Binder mutations against a WbqC-like family protein

The target was a WbqC-like family protein from Pseudomonadota.

Target sequence: MNLAVMQPYLFPYIGYFQLIYASDLFLVYDDVSYIKQGYINRNSILSPNGVCRFTVPVPGASSNKLISDLEFSKDVTRVLRTIVQSYSKAPFFEKIFPLIERILTKEDRSIASICIESYGAIFSYLGVTRHFMKTSDLEYERSASARERLLALCHQFEADCYINAPGGRALYSDIEFAEKGVVLKFIESQPVQYNQGASEFVPNLSIIDALMNCSPDQVVSLFRQYELN

Starting minibinder sequence: MKMTAAEAREALRAKGFPEAYQDAVVRAMEKLGVELDPRQLEQLEEYFLTPFPPPNEIPDGSDGYLLHVVAMIALPGPSAEEIERIMERLR

All structures and binding effects described here were predicted by computer, not measured in a laboratory.

The first mutant carried the binder mutations Tyr21Leu and Asn56Ser. Tyr21, in helix 2, had rested against target Ala170 and Leu171, while loop residue Asn56 had hydrogen-bonded to target Asn204. Adding the pair was predicted to weaken binding, so the starting sequence remained the working design. No reliable bound structure emerged, but the shorter side chains may have fallen short of their partners.

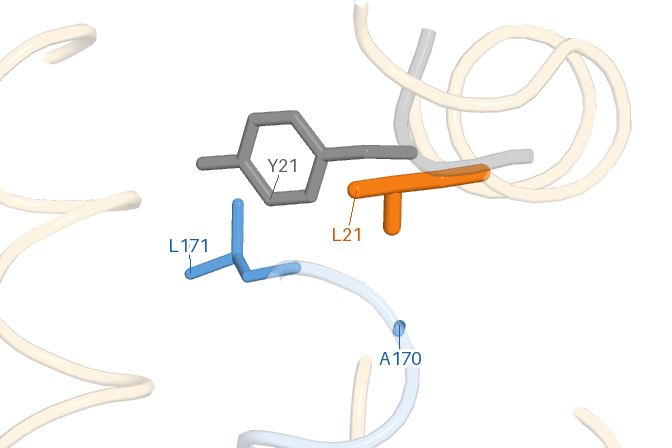
Tyr21Leu beside target Ala170 and Leu171, with the old side chain gray, the new one orange and target residues blue. Only one of the repeated predictions is pictured each time, with dashes for its possible hydrogen bonds; some don't hold up in repeat predictions, and the text doesn't count them.

Next came Phe48Lys and Glu57Ala. In binder helix 3, Phe48 had covered target Gly167, Gly168 and Leu171, and loop residue Glu57 had hydrogen-bonded to target Tyr39. The prediction classified this mutant as strongly affinity-reducing. Its contacts were uncertain; a charge on a largely nonpolar patch, or the loss of the hydrogen bond, could have been responsible.

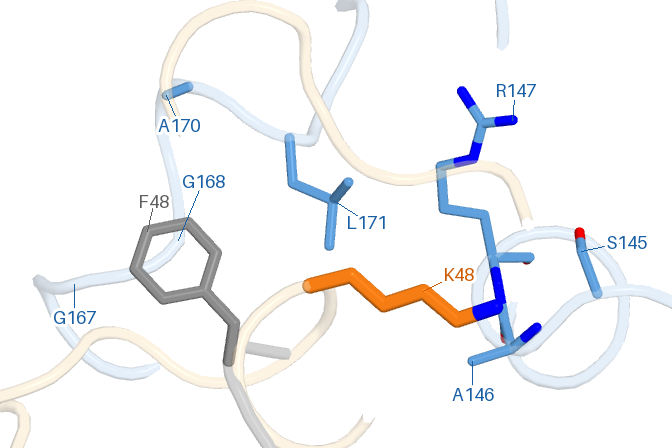
Phe48Lys overlaid on the working design's pose, near target Gly167, Gly168 and Leu171.

Arg39Thr, Tyr47Ile and Thr50His all altered helix 3. Arg39 had hydrogen-bonded to target Ser63 and Asn64, Tyr47 had touched target Gln7 and Ile35, and Thr50 had met target Met6, Gln7 and Tyr29. The computed call was much worse binding. The binder could not be placed with confidence, perhaps partly because threonine lacked arginine's reach.

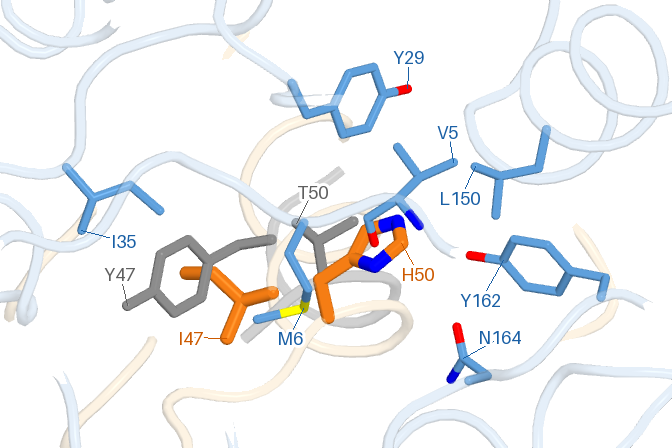
Thr50His and Tyr47Ile, with target residues including Met6, Tyr29 and Ile35.

Another mutant combined Lys15Phe, Glu45Val and Met72Ile. Lys15 in helix 1 had grazed target Arg147, Glu45 in helix 3 had hydrogen-bonded to the target backbone at Ala146 and Arg147, and Met72 in helix 4 had contacted target Gln37 and Tyr39. Relative to the working design, it was expected to bind far worse. No dependable structure showed why, although valine's side chain could not have made glutamate's hydrogen bonds.

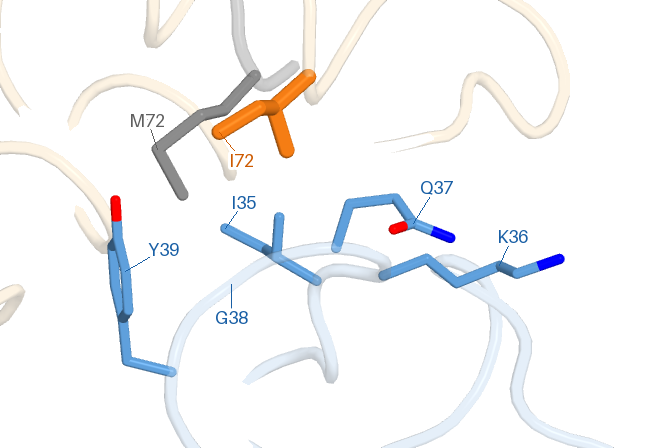
Met72Ile beside the target loop from Ile35 to Tyr39.

Arg39Pro, Gln43Phe and Leu49Gln returned to helix 3. Binder Arg39 and Gln43 had hydrogen-bonded to the backbone of target Ser63, while Leu49 had nestled among target Ala146, Arg147, Leu150, Leu171 and Tyr172. The model's output was severely impaired binding, with no clear placement. Lost hydrogen bonds and a polar amide in a mostly hydrophobic pocket were both plausible causes.

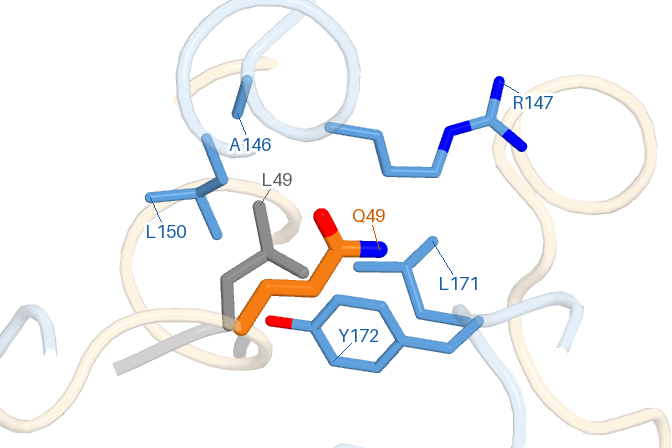
Leu49Gln overlaid on the working design's pose, among target Ala146, Arg147, Leu150, Leu171 and Tyr172.

Tyr21Leu was then combined with Phe48Val and Phe52Asn. Binder Tyr21 and Phe48 had shared target Leu171, and loop residue Phe52 had filled a pocket lined by target Met6, Tyr13, Gly15, Tyr16, Leu19, Ala165 and Pro166. The combination seemed to diminish predicted affinity greatly, and the new contacts were unresolved. Small, polar asparagine probably suited that pocket poorly, though its effect was not isolated.

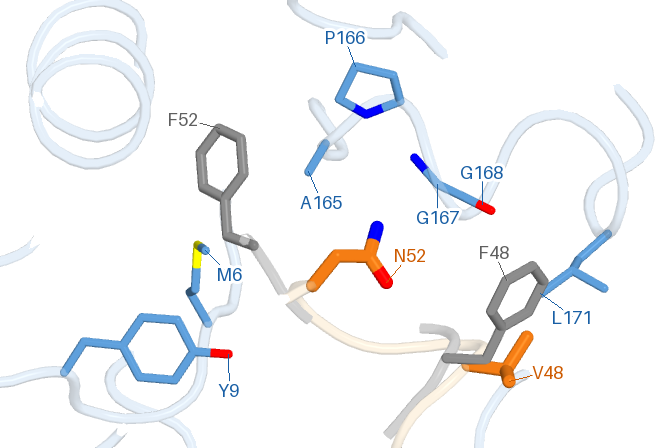
Phe52Asn and Phe48Val, with target residues including Met6, Pro166 and Leu171.

Phe52Ile and Pro55Ile changed the binder loop after helix 3, where Phe52 had occupied its pocket and Pro55 had leaned on target Tyr13 and Asn204. Adding them was predicted to make binding much weaker. The bound geometry was uncertain, but removing proline may have loosened the loop.

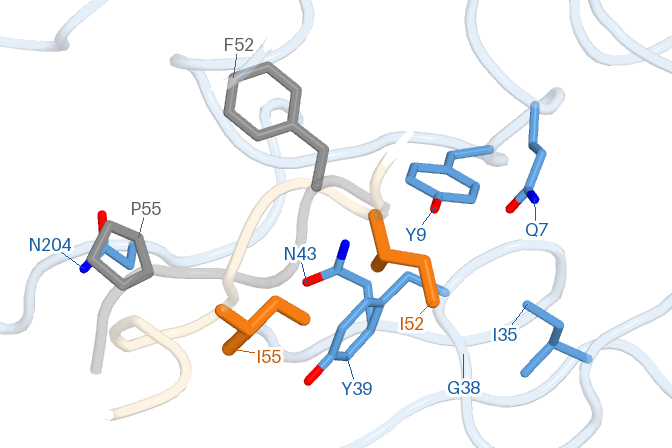
Phe52Ile and Pro55Ile, with target residues including Ile35, Tyr39 and Asn204.

Pro55Phe and His68Met replaced the same proline and a helix 4 histidine that had hydrogen-bonded to target Tyr39. The computed classification was strongly affinity-reducing, without a trustworthy structure. A bulky ring may have distorted the loop, and methionine was a poor substitute for histidine as a hydrogen-bonding partner.

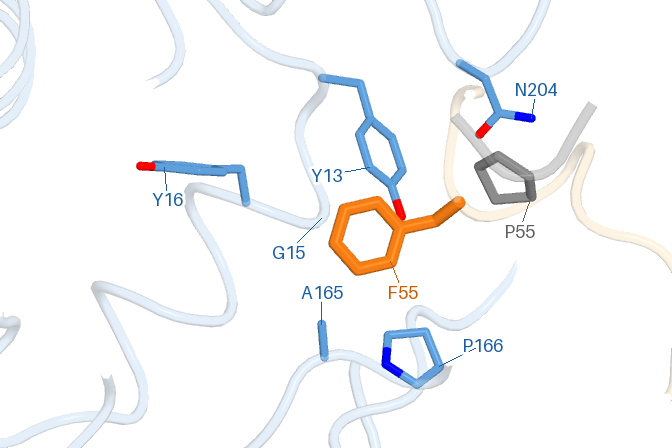
Pro55Phe overlaid on the working design's pose, near target Tyr13, Tyr16 and Asn204.

Gly16Asp, Leu49Trp and Phe52Ile followed. Binder loop residue Gly16 had only brushed target Arg147, whereas Leu49 and Phe52 had each filled a pocket. The predicted call was little difference, and the working design stayed unchanged. Asp16 remained peripheral. Trp49 left target Leu171 but reached Asn164, Phe177 and Leu184, and its backbone hydrogen-bonded to target Tyr162. Ile52 moved out of its pocket onto target Ile35 and Tyr39. The larger tryptophan may have compensated for that departure.

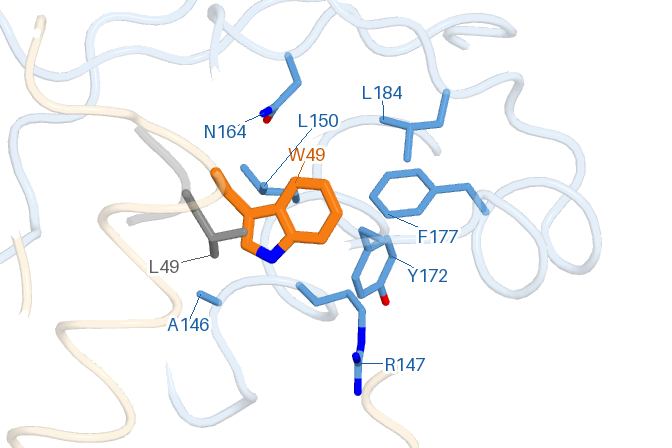
Leu49Trp among target residues including Leu150, Tyr172, Phe177 and Leu184.

The next mutant paired Thr50Tyr with Pro55Tyr. Thr50 had hydrogen-bonded to target Gln7 and touched Met6 and Tyr29; Pro55 had met target Tyr13 and Asn204. Compared with the working design, the mutant was predicted to bind far worse. Its contacts could not be established, but a recurring loss in mutants lacking Pro55 suggested that the loop depended on this proline.

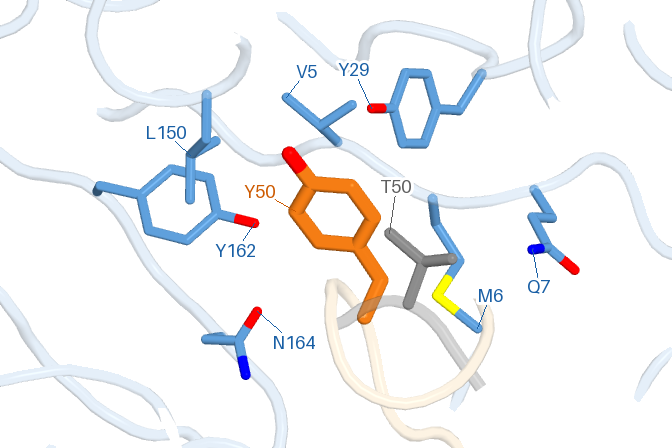
Thr50Tyr with target residues including Val5, Gln7 and Tyr29.

Glu46Arg and Phe48His both lay in helix 3. Glu46 had touched target Val32 and formed a salt bridge with target Arg149, while Phe48 had covered the patch around target Leu171. The model reported impaired binding and gave no firm placement. Reversing the charge probably turned an attraction into a repulsion, though histidine may also have contributed.

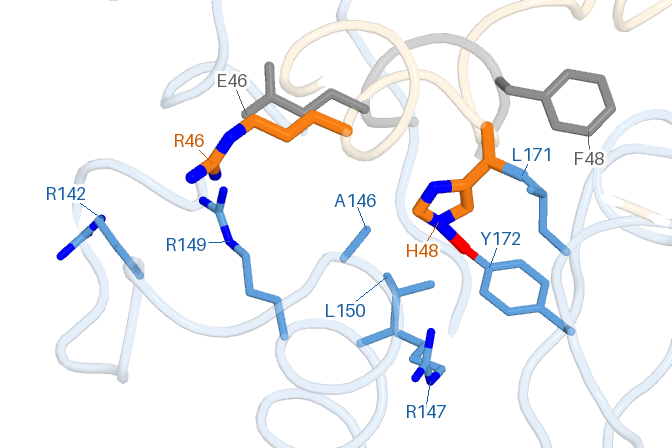
Phe48His and Glu46Arg, with target residues including Arg147, Arg149 and Leu171.

Phe48Val was next paired with Pro51Ser. Phe48 had lain across target Gly167, Gly168 and Leu171, and loop residue Pro51 had made only glancing contact with target Met6, Tyr9 and Ala165. The pair seemed to enhance predicted affinity greatly, and this mutant became the working design.

Val48 kept target Leu171, and Ser51 still made little contact. Nearby, the backbone of binder Leu49 gained a hydrogen bond to target Asn164, binder Thr50 paired backbone to backbone with target Gln7, and binder Phe52 reached target Ile187. Hydrogen bonds from binder Glu45 to target Ala146 and from binder His68 to target Tyr39 disappeared. A smaller side chain and a freer backbone may have let the segment settle closer, but neither mutation was tested alone.

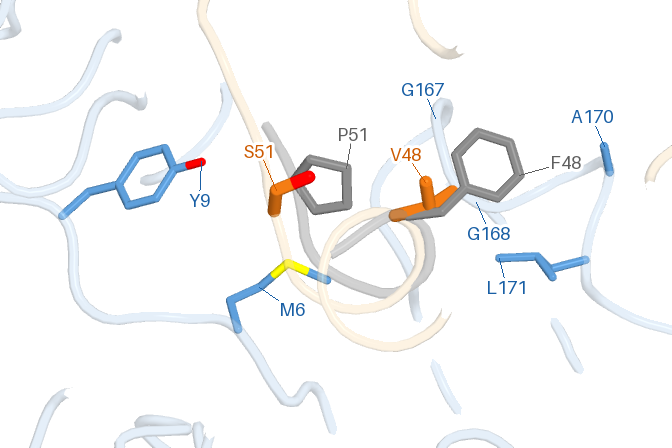
Phe48Val and Pro51Ser, with target residues including Met6, Tyr9 and Leu171.

Leu49Ile, Thr50Tyr and Pro78Ala were made on that background. Leu49 had occupied the pocket by target Leu150, Thr50 had contacted target Gln7, Tyr29 and Leu150, and the backbone of loop residue Pro78 had hydrogen-bonded to target Gln37. Adding them was predicted to tighten binding, and all three entered the working design.

Ile49 stayed in the pocket but lost target Leu150 and Asn164. Tyr50 kept the backbone pairing with target Gln7, lay against target Val5 and Tyr29, and hydrogen-bonded to the backbone of target Ala146. Ala78 preserved its predecessor's bond, and binder Glu45 regained its own to target Ala146. Tyrosine's reach may have helped, though the credit could not be divided.

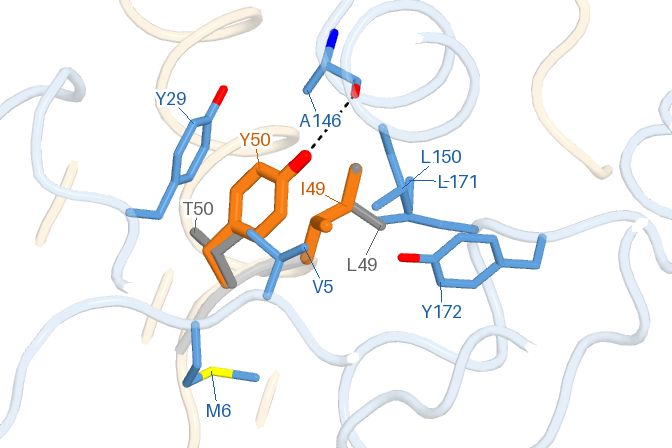
Leu49Ile and Thr50Tyr, with target residues including Val5, Tyr29, Ala146 and Tyr172.

Phe17His, Phe52Val and Asn56Met all fell in binder loops. Phe17 had rested on target Arg147 and Leu171, Phe52 had filled its pocket, and Asn56 had hydrogen-bonded to the backbone of target Pro203. The prediction classed the mutant as affinity-reducing, and it was set aside. His17 traded its packing for a hydrogen bond to target Arg147, and Met56 found no stable partner. Val52 kept a backbone hydrogen bond to target Tyr9 but packed only against target Ala165, so an underfilled pocket was a likely contributor.

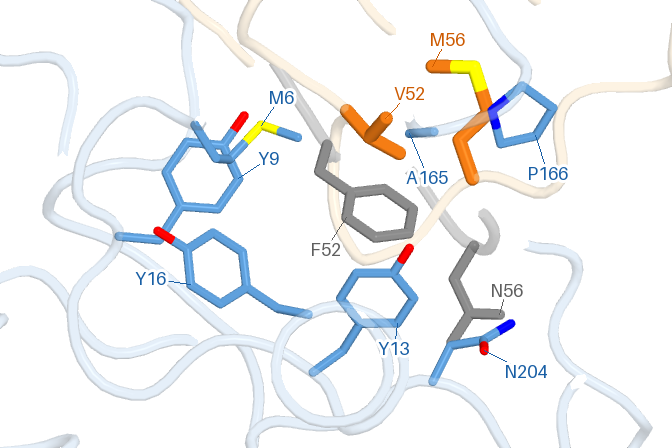
Phe52Val and Asn56Met, with target residues including Tyr9, Tyr13, Ala165 and Asn204.

Tyr50Leu came with Ile58Leu. Tyr50 had contacted target Val5, Gln7, Tyr29 and Ala146, and loop residue Ile58 had touched target Tyr39. The computed call was about the same binding, so the working design was kept. Leu50 lost the hydrogen bond to target Ala146 but retained the other partners and added target Val32. Leu58 had no lasting contact, while binder Ile49 reached target Leu150. The added hydrophobic packing may have offset the losses.

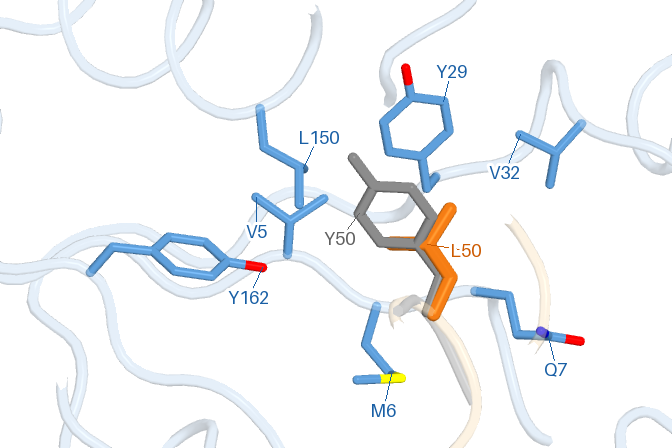
Tyr50Leu with target residues including Val5, Gln7, Tyr29 and Val32.

The best design overall carried Phe48Val, Leu49Ile, Thr50Tyr, Pro51Ser and Pro78Ala. It was predicted to bind far better than the start, with a confidently modelled interface.

Final sequence: MKMTAAEAREALRAKGFPEAYQDAVVRAMEKLGVELDPRQLEQLEEYVIYSFPPPNEIPDGSDGYLLHVVAMIALPGASAEEIERIMERLR

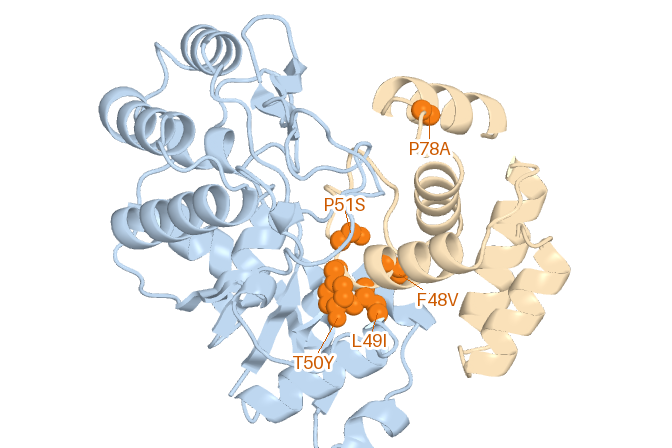
The final complex, with the target pale blue, the binder pale orange and side chains that differ from the start as orange spheres.

Against this target, the predictions favored an interface carried by binder helix 3 and the following loop. Position 49 suited a hydrophobic side chain beside target Ala146 and Tyr172, with leucine, isoleucine and tryptophan all accommodated. Position 50 accepted tyrosine or leucine against target Val5 and Tyr29, its backbone paired with target Gln7. Valine at 48 was favored together with serine at 51. Phenylalanine at 52 best filled the pocket around target Tyr13 and Tyr16, although isoleucine was tolerated in the mutant containing Trp49. Around this core, the favored designs kept Pro55, Glu45 against the target backbone, Glu46 opposite target Arg149, and the rings of Phe17 and Tyr21 by target Leu171.

The predictions argued against replacing binder Pro55, putting polar or charged side chains at 48, 49 or 52, and removing the glutamates at 45 and 46. Because every mutant carried several mutations, each of these preferences remained an inference from combinations.